The target is a CARDB domain-containing protein from Natrinema pallidum, possibly a single domain of it.

Target sequence: MAGNVIVTARVTNDSSSPESGTLLAEVDVQNGEMYTHRKDITVDGDGSETFEIKFDIPMGDSLSGFQYDYDAKIE

Starting minibinder: MVRLSRKELERILEVLKNNGSILIRGRISLGDISAEVYVEFPFDEPEDFDVSLLERALERNPDSVFFVERDEDGRETAYQLRDGELVEVEL

Co-folded model of the target and the binder:
């Protein structure tokens, strides 16, 4: 069974023209697995749009601790 | 360093045990593009969650941390820890 870490970004463009970039999301699980996803995005001028990145992370079978670290950015 | 009291942790766990998750809100920007980013961590089993993640998130920005519970119909209720108490809030 997979655990789901969900990164949701509501991106807003404050300029009057379309803007593009790459949404990068990373999730680092305590047992050494790192998950990375890149999504190329374009947002219309004076607009906003929601993007979702779902990480299907296998549930660890360890009872000693299970923790996440995370980062998100636009490049 | 943030440390949760036993009472605070008990209240948080009562919320999370109801098909709950911890949600951390952040903001990022590049030029005229800005984003609110939500990272949702499922809480499937109490023993699978290290309290240290929660304590680090609260230390960085307590206003960014939400505790979400879900009922049998999937309806969500969100809370924040304020002055030692969980307060219902809107996301």
């Amino acid at each position: 069974m997979a655990g789901n870490v969900i990164v949701t970004a509501r991106v807003t463009n404050d300029s009057s023209s379309p803007e593009s970039g790459t949404l990068l999301a990373e999730v680092d699980v305590q047992n050494g697995e790192m998950y990375t996803h890149r999504k190329d995005i374009t947002v219309d001028g004076d607009g906003s749009e929601t993007f979702e990145i779902k990480f299907d992370i296998p549930m660890g079978d360890s009872l000693s601790g299970f923790q996440y670290d995370y980062d998100a950015k636009i490049e | 360093m943030v440390r949760l009291s036993r009472k605070e942790l008990e209240r948080i766990l009562e919320v999370l045990k109801n098909n709950g998750s911890i949600l951390i809100r952040g903001r990022i920007s590049l030029g005229d593009i800005s984003a609110e980013v939500y990272v949702e961590f499922p809480f499937d089993e109490p023993e699978d969650f290290d309290v240290s993640l929660l304590e680090r998130a609260l230390e960085r920005n307590p206003d960014s941390v939400f505790f979400v519970e879900r009922d049998e119909d999937g309806r969500e209720t969100a809370y924040q820890l304020r002055d030692g108490e969980l307060v219902e809030v809107e996301l």

All structures and binding effects described here come from computation rather than measurement.

## Variant 1: R60M

R60M is computed to be neutral, so the starting design remains the running best. In the binder's second helix, R60 donates a hydrogen bond to target Y70. Methionine cannot do this and finds no lasting contact, while binder F41 and L53 both gain contact with target F66. Either the hydrogen bond is worth little, or the new packing makes up for it.

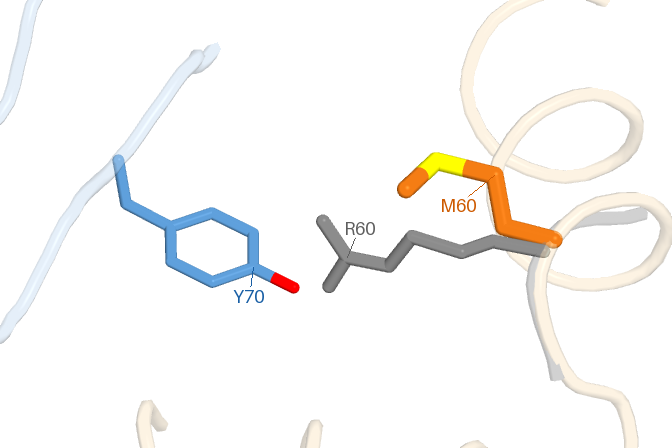
R60M beside target Y70, with the old side chain in gray, the new one in orange and target residues in blue. Throughout, dashed lines are the polar contacts of just the one model drawn; the text counts only contacts that most of the models share.

## Variant 2: L30N

With L30N, the design is expected to be a stronger binder and becomes the running best. Leucine, in the binder's first strand, rests against target I74 and E75. Asparagine gives up E75 but stays against I74 and hydrogen-bonds to its backbone. Binder Y38 also gains packing and a hydrogen bond with target R10. The end of the target chain seems to suit a small amide that can satisfy a backbone polar group, which leucine cannot do.

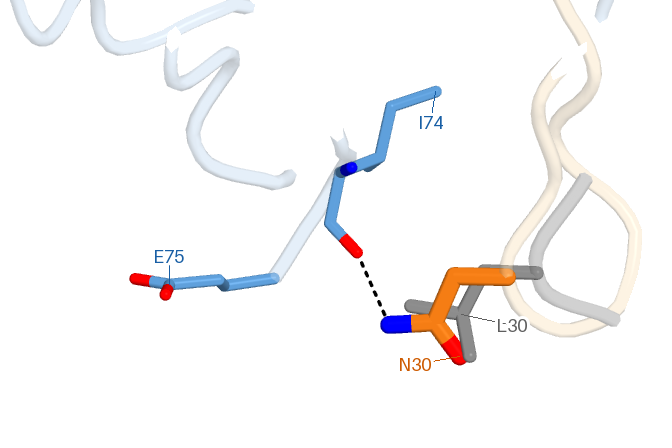
L30N with target I74 and E75.

## Variant 3: L53K

L53K leaves predicted binding about the same and is not kept. From the second helix, leucine touches target F66. Lysine extends along target F66, Q67 and Y68, hydrogen-bonds to the Y68 backbone and forms a salt bridge with D69, while binder V37 loses target A72. The new polar interactions may only repay the cost of taking a flexible, charged side chain partly out of water.

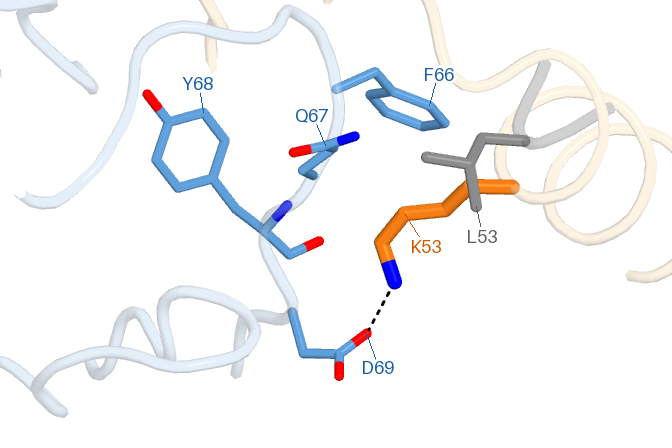
L53K with target F66, Q67, Y68 and D69.

## Variant 4: I28F

The swap I28F is computed to be unfavorable and is dropped. In the first strand, isoleucine lies against target A72, K73 and I74, and phenylalanine meets the same residues. Nearby, however, binder N30 loses its packing against I74. The rigid ring may disturb the local fit, a cost not recovered by gains elsewhere, such as a salt bridge from binder E36 to target R10.

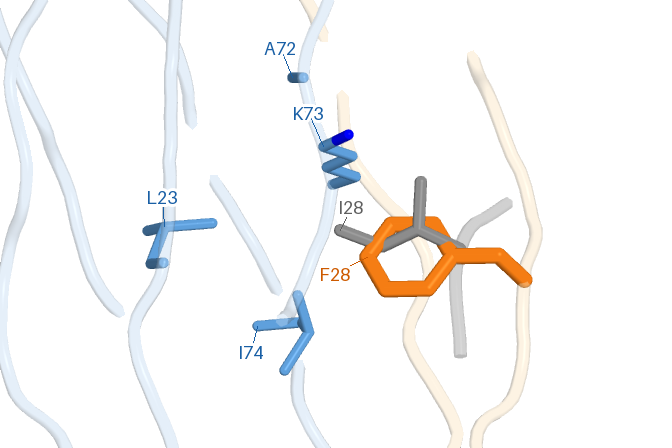
I28F with target L23, A72, K73 and I74.

## Variant 5: I28M

I28M is expected to give a weaker binder, and isoleucine stays. Methionine retains target A72 and K73 but misses I74. Binder N30 loses both its packing and its hydrogen bond to I74, and binder Y38 loses its hydrogen bond to target R10. Since both a ring and a flexible chain fall short, the compact, branched shape of isoleucine probably helps seat this strand.

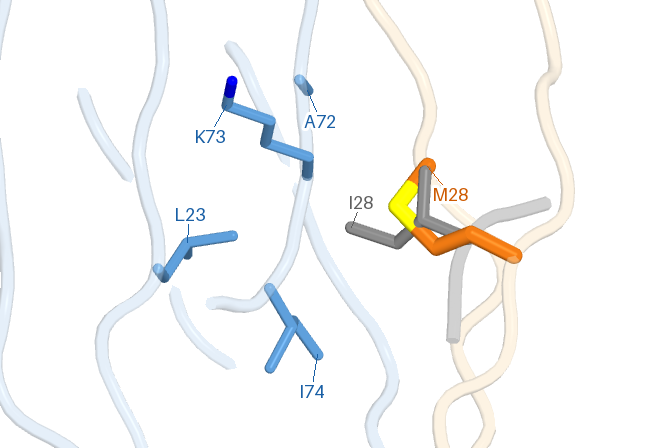
I28M with target L23, A72, K73 and I74.

## Variant 6: A35I

A35I is computed to be unfavorable, so it is set aside. Alanine, in the binder's second strand, touches only target V11, whereas isoleucine also reaches A9, A72 and K73. Although some contacts appear elsewhere, binder I28 loses target K73 and I74, and binder N30 loses its hydrogen bond to I74. The added bulk seems to intrude on space that the first strand needs.

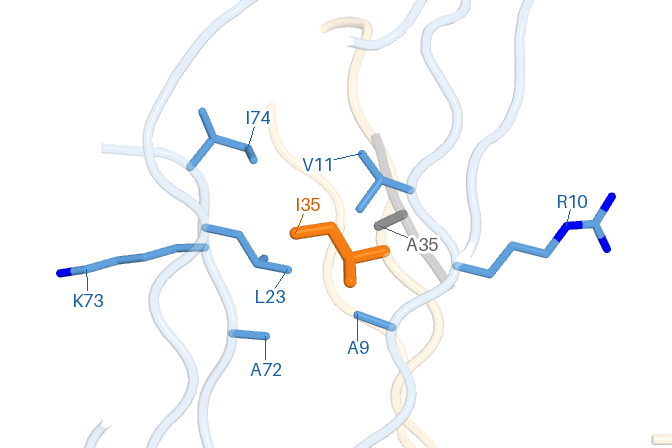
A35I with target A9, V11, A72, K73 and I74.

## Variant 7: V37I

For V37I, the computed effect is negligible, and valine is retained. This second-strand residue contacts target A72, and the extra carbon of isoleucine brings A9 within reach too. The site appears to accept either branched side chain without rewarding the larger one.

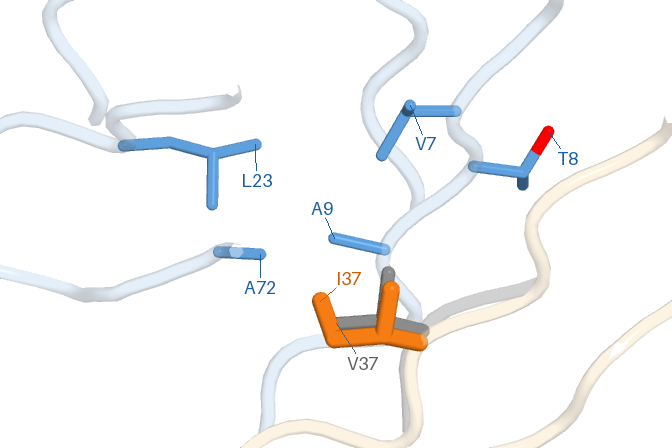
V37I with target V7, A9, L23 and A72.

## Variant 8: F41Y

F41Y is expected to bind about as well as the running best and is not adopted. Farther along the second strand, phenylalanine sits among target V5, F66 and Y68. Tyrosine loses V5 but hydrogen-bonds to the Y68 backbone. Elsewhere, hydrogen bonds to target Y70 appear, while binder Y38 loses target R10 and binder E40 loses its backbone pairing with target I6. The gains and losses plausibly cancel.

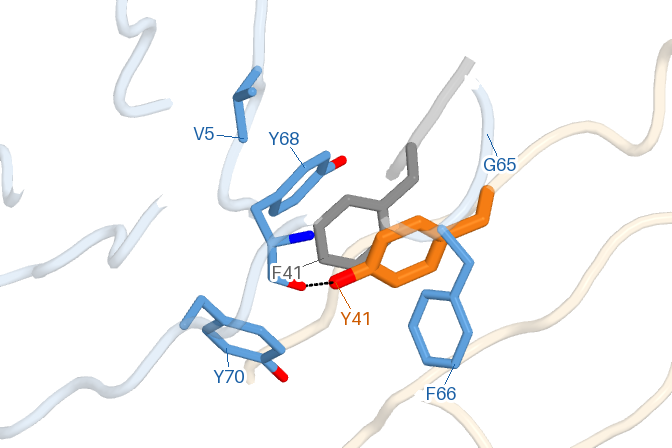
F41Y with target V5, F66, Y68 and Y70.

## Variant 9: V39I

V39I is computed to be favorable and joins L30N in the running best. Both the old and new side chains reach from the second strand to target V7 and Y70. Isoleucine probably fills this hydrophobic space more fully while keeping the branching that suits a strand. Binder R60 also gains a salt bridge with target D69, and binder Y38 loses its hydrogen bond to target R10, so packing may not be the whole explanation.

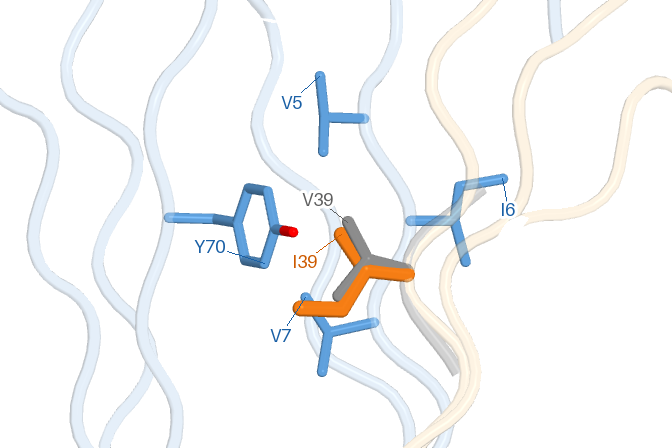
V39I with target V5, I6, V7 and Y70.

## Variant 10: I28A + F41P

I28A + F41P is expected to be a much weaker binder and is discarded. Alanine at binder position 28 keeps target K73 and I74 but loses A72. Proline at 41 holds none of the contacts that phenylalanine makes with target V5, F66, Y68 and Y70. It also lacks a backbone NH and tends to distort strands. Either swap could be costly, and their shares cannot be separated.

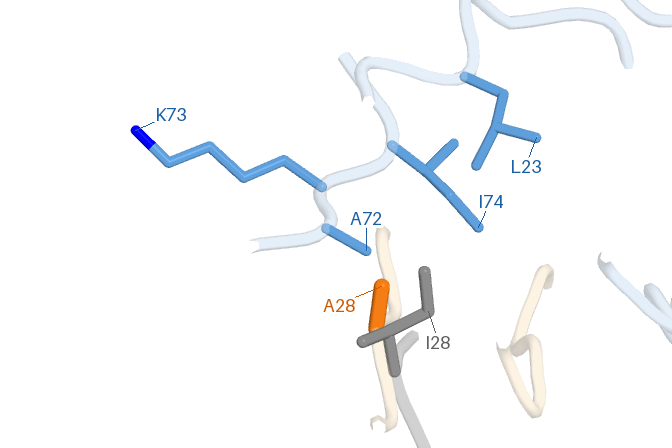
I28A with target L23, A72, K73 and I74.

## Variant 11: E40N

E40N makes no appreciable difference to predicted binding and is not carried forward. Glutamate and asparagine both pair with target I6 through backbone hydrogen bonds, which likely explains why this second-strand position tolerates losing its charge. New contacts from binder E45 and F49 to target G65 bring no evident benefit.

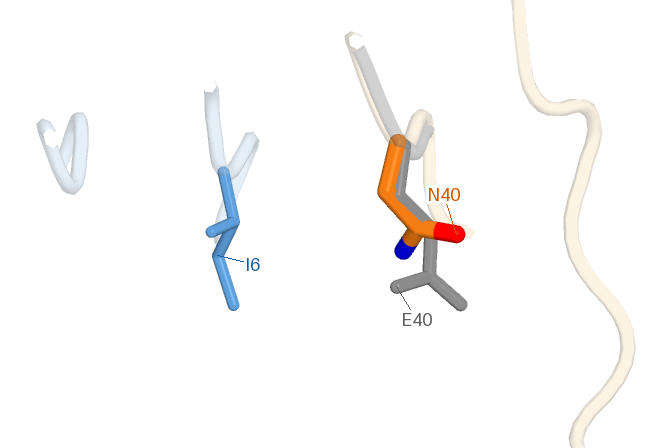
E40N beside target I6.

## Variant 12: I33F + D50N

Together, I33F + D50N are computed to be neutral, and neither is kept here. At the start of the binder's second strand, isoleucine touches target E19 and S20, and phenylalanine adds V11, N13, V43 and I74. In a binder loop, D50 only grazes the target, whereas asparagine settles against target Q67. The contacts do not explain why this broader coverage brings no gain.

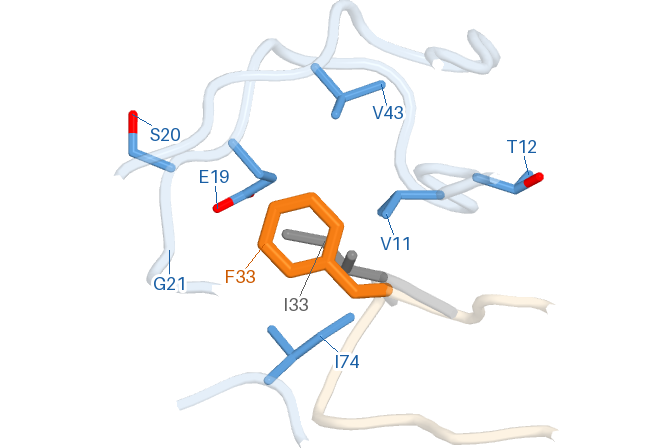
I33F with target V11, E19, S20, V43 and I74.

## Variant 13: E40D + D50N

The pair E40D + D50N is expected to bind much like the running best, which stands. Aspartate at binder position 40 preserves the backbone pairing with target I6, again suggesting that the side chain matters little. N50 turns the glancing contacts of aspartate into a hydrogen bond with target Q30 and packing against Q67. Such peripheral polar contacts may be little better than those with water.

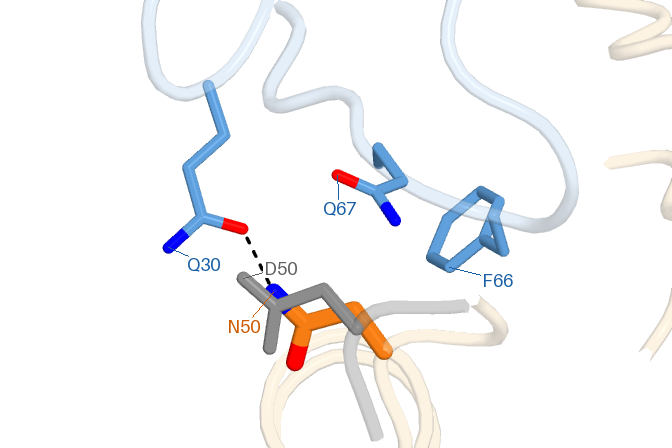
D50N with target Q30, F66 and Q67.

## Variant 14: D48T

D48T is computed to have essentially no effect and is left out. Aspartate in this binder loop leans on target S64, which threonine hardly reaches. Neither that contact nor the negative charge seems important.

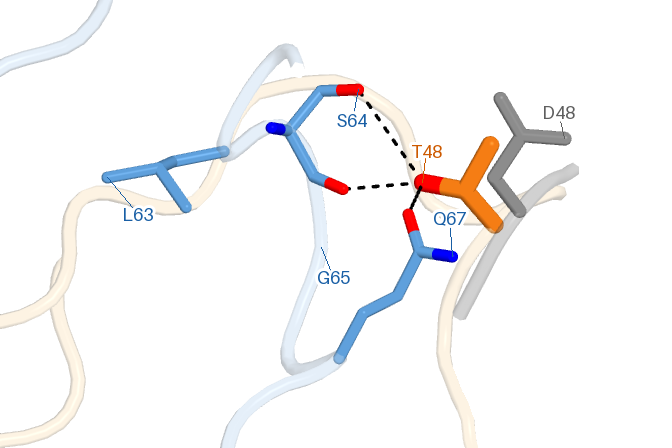
D48T with target L63, S64, G65 and Q67.

## Variant 15: D32G + P42I

With D32G + P42I, predicted binding is about unchanged, so the running best holds. In the binder loop before the second strand, glycine keeps the backbone pairing with target D14, loses contact with S15 and removes a negative charge near E19. At the strand's other end, isoleucine trades proline's packing against target G3, N4 and V5 for backbone hydrogen bonding with N4. Both swaps could be neutral, or they could offset each other.

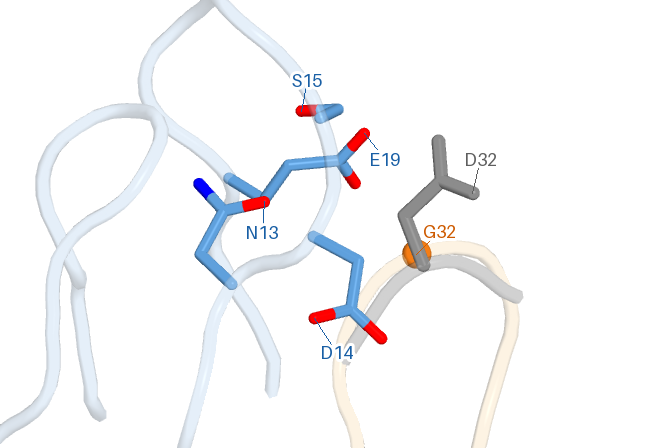
D32G with target N13, D14, S15 and E19.

## Variant 16: L9V + I33F

L9V + I33F is expected to be a stronger binder, and both swaps enter the running best. Binder position 9, in the first helix, has no lasting target contact as leucine or valine. F33 again extends beyond target E19 and S20 to V11, N13, V43 and I74. Binder D44 gains backbone pairing with target G65, and binder P46 meets S64 and G65. The ring's wider coverage is a plausible contributor, but I33F brought no gain alongside D50N, and L9V could act indirectly through the fold. Credit belongs to the pair.

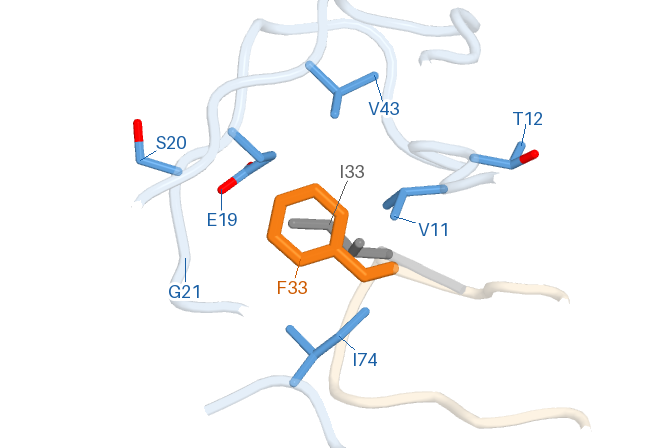
I33F with target V11, E19, S20, V43 and I74.

## Variant 17: P42I

On its own, P42I is computed to be unfavorable, and proline stays. Isoleucine again pairs with the backbone of target N4, and it touches I6, but proline's packing against G3, N4 and V5 disappears. Binder I22 and F41 also lose target F66, and binder F43 loses G65. Proline may hold the end of the strand in a shape that supports these contacts. The earlier neutral result came with D32G and without L9V + I33F, so the cost may depend on context.

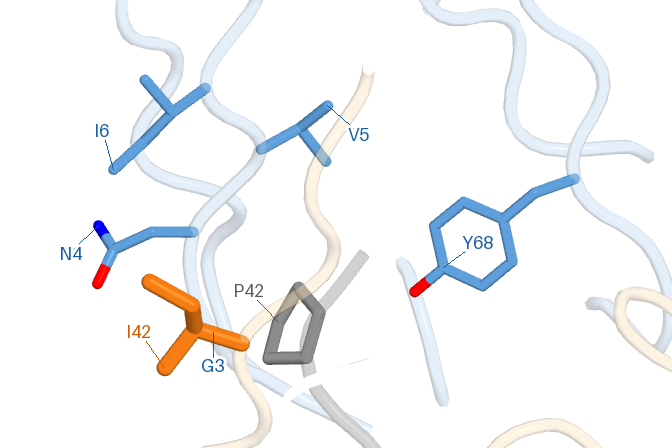
P42I with target G3, N4, V5, I6 and Y68.

## What the target wants

The best design carries L9V + L30N + I33F + V39I. It is expected to be a much stronger binder than the starting design, and its interface is predicted with confidence.

Final sequence: MVRLSRKEVERILEVLKNNGSILIRGRISNGDFSAEVYIEFPFDEPEDFDVSLLERALERNPDSVFFVERDEDGRETAYQLRDGELVEVEL

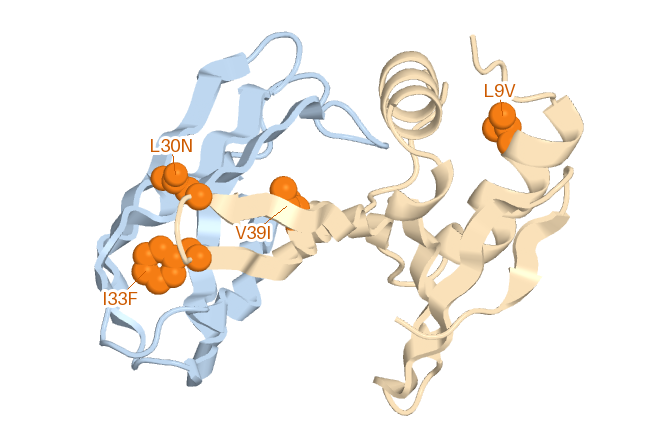
The whole final complex, with the target in pale blue, the binder in pale orange and the side chains that differ from the start as orange spheres.

The predictions favor a binder that extends the target's sheet. Binder residues 32, 34, 36, 38 and 40 pair through their backbones with target D14, T12, R10, T8 and I6. Of these, position 40 accepts glutamate, asparagine or, alongside D50N, aspartate.

The intervening side chains appear to need hydrophobic groups of the right size: small alanine at binder position 35, valine or isoleucine at 37, isoleucine at 39 against target V7 and Y70, and an aromatic ring at 41 beside target F66 and Y68. Phenylalanine at binder position 33 is favored in combination with valine at 9, and proline is preferred at 42. In the first strand, the predictions favor isoleucine at 28 and asparagine at 30, both meeting target I74. The second helix and neighboring loop cover target residues 64 to 70, but the swaps tried at binder positions 48, 50, 53 and 60 bring no computed gain.

The predictions argue against phenylalanine or methionine at 28, added bulk at 35, isoleucine alone at 42, and especially alanine at 28 combined with proline at 41. Extra contacts at one position are a poor guide to predicted binding when they come at the expense of the neighbors' fit.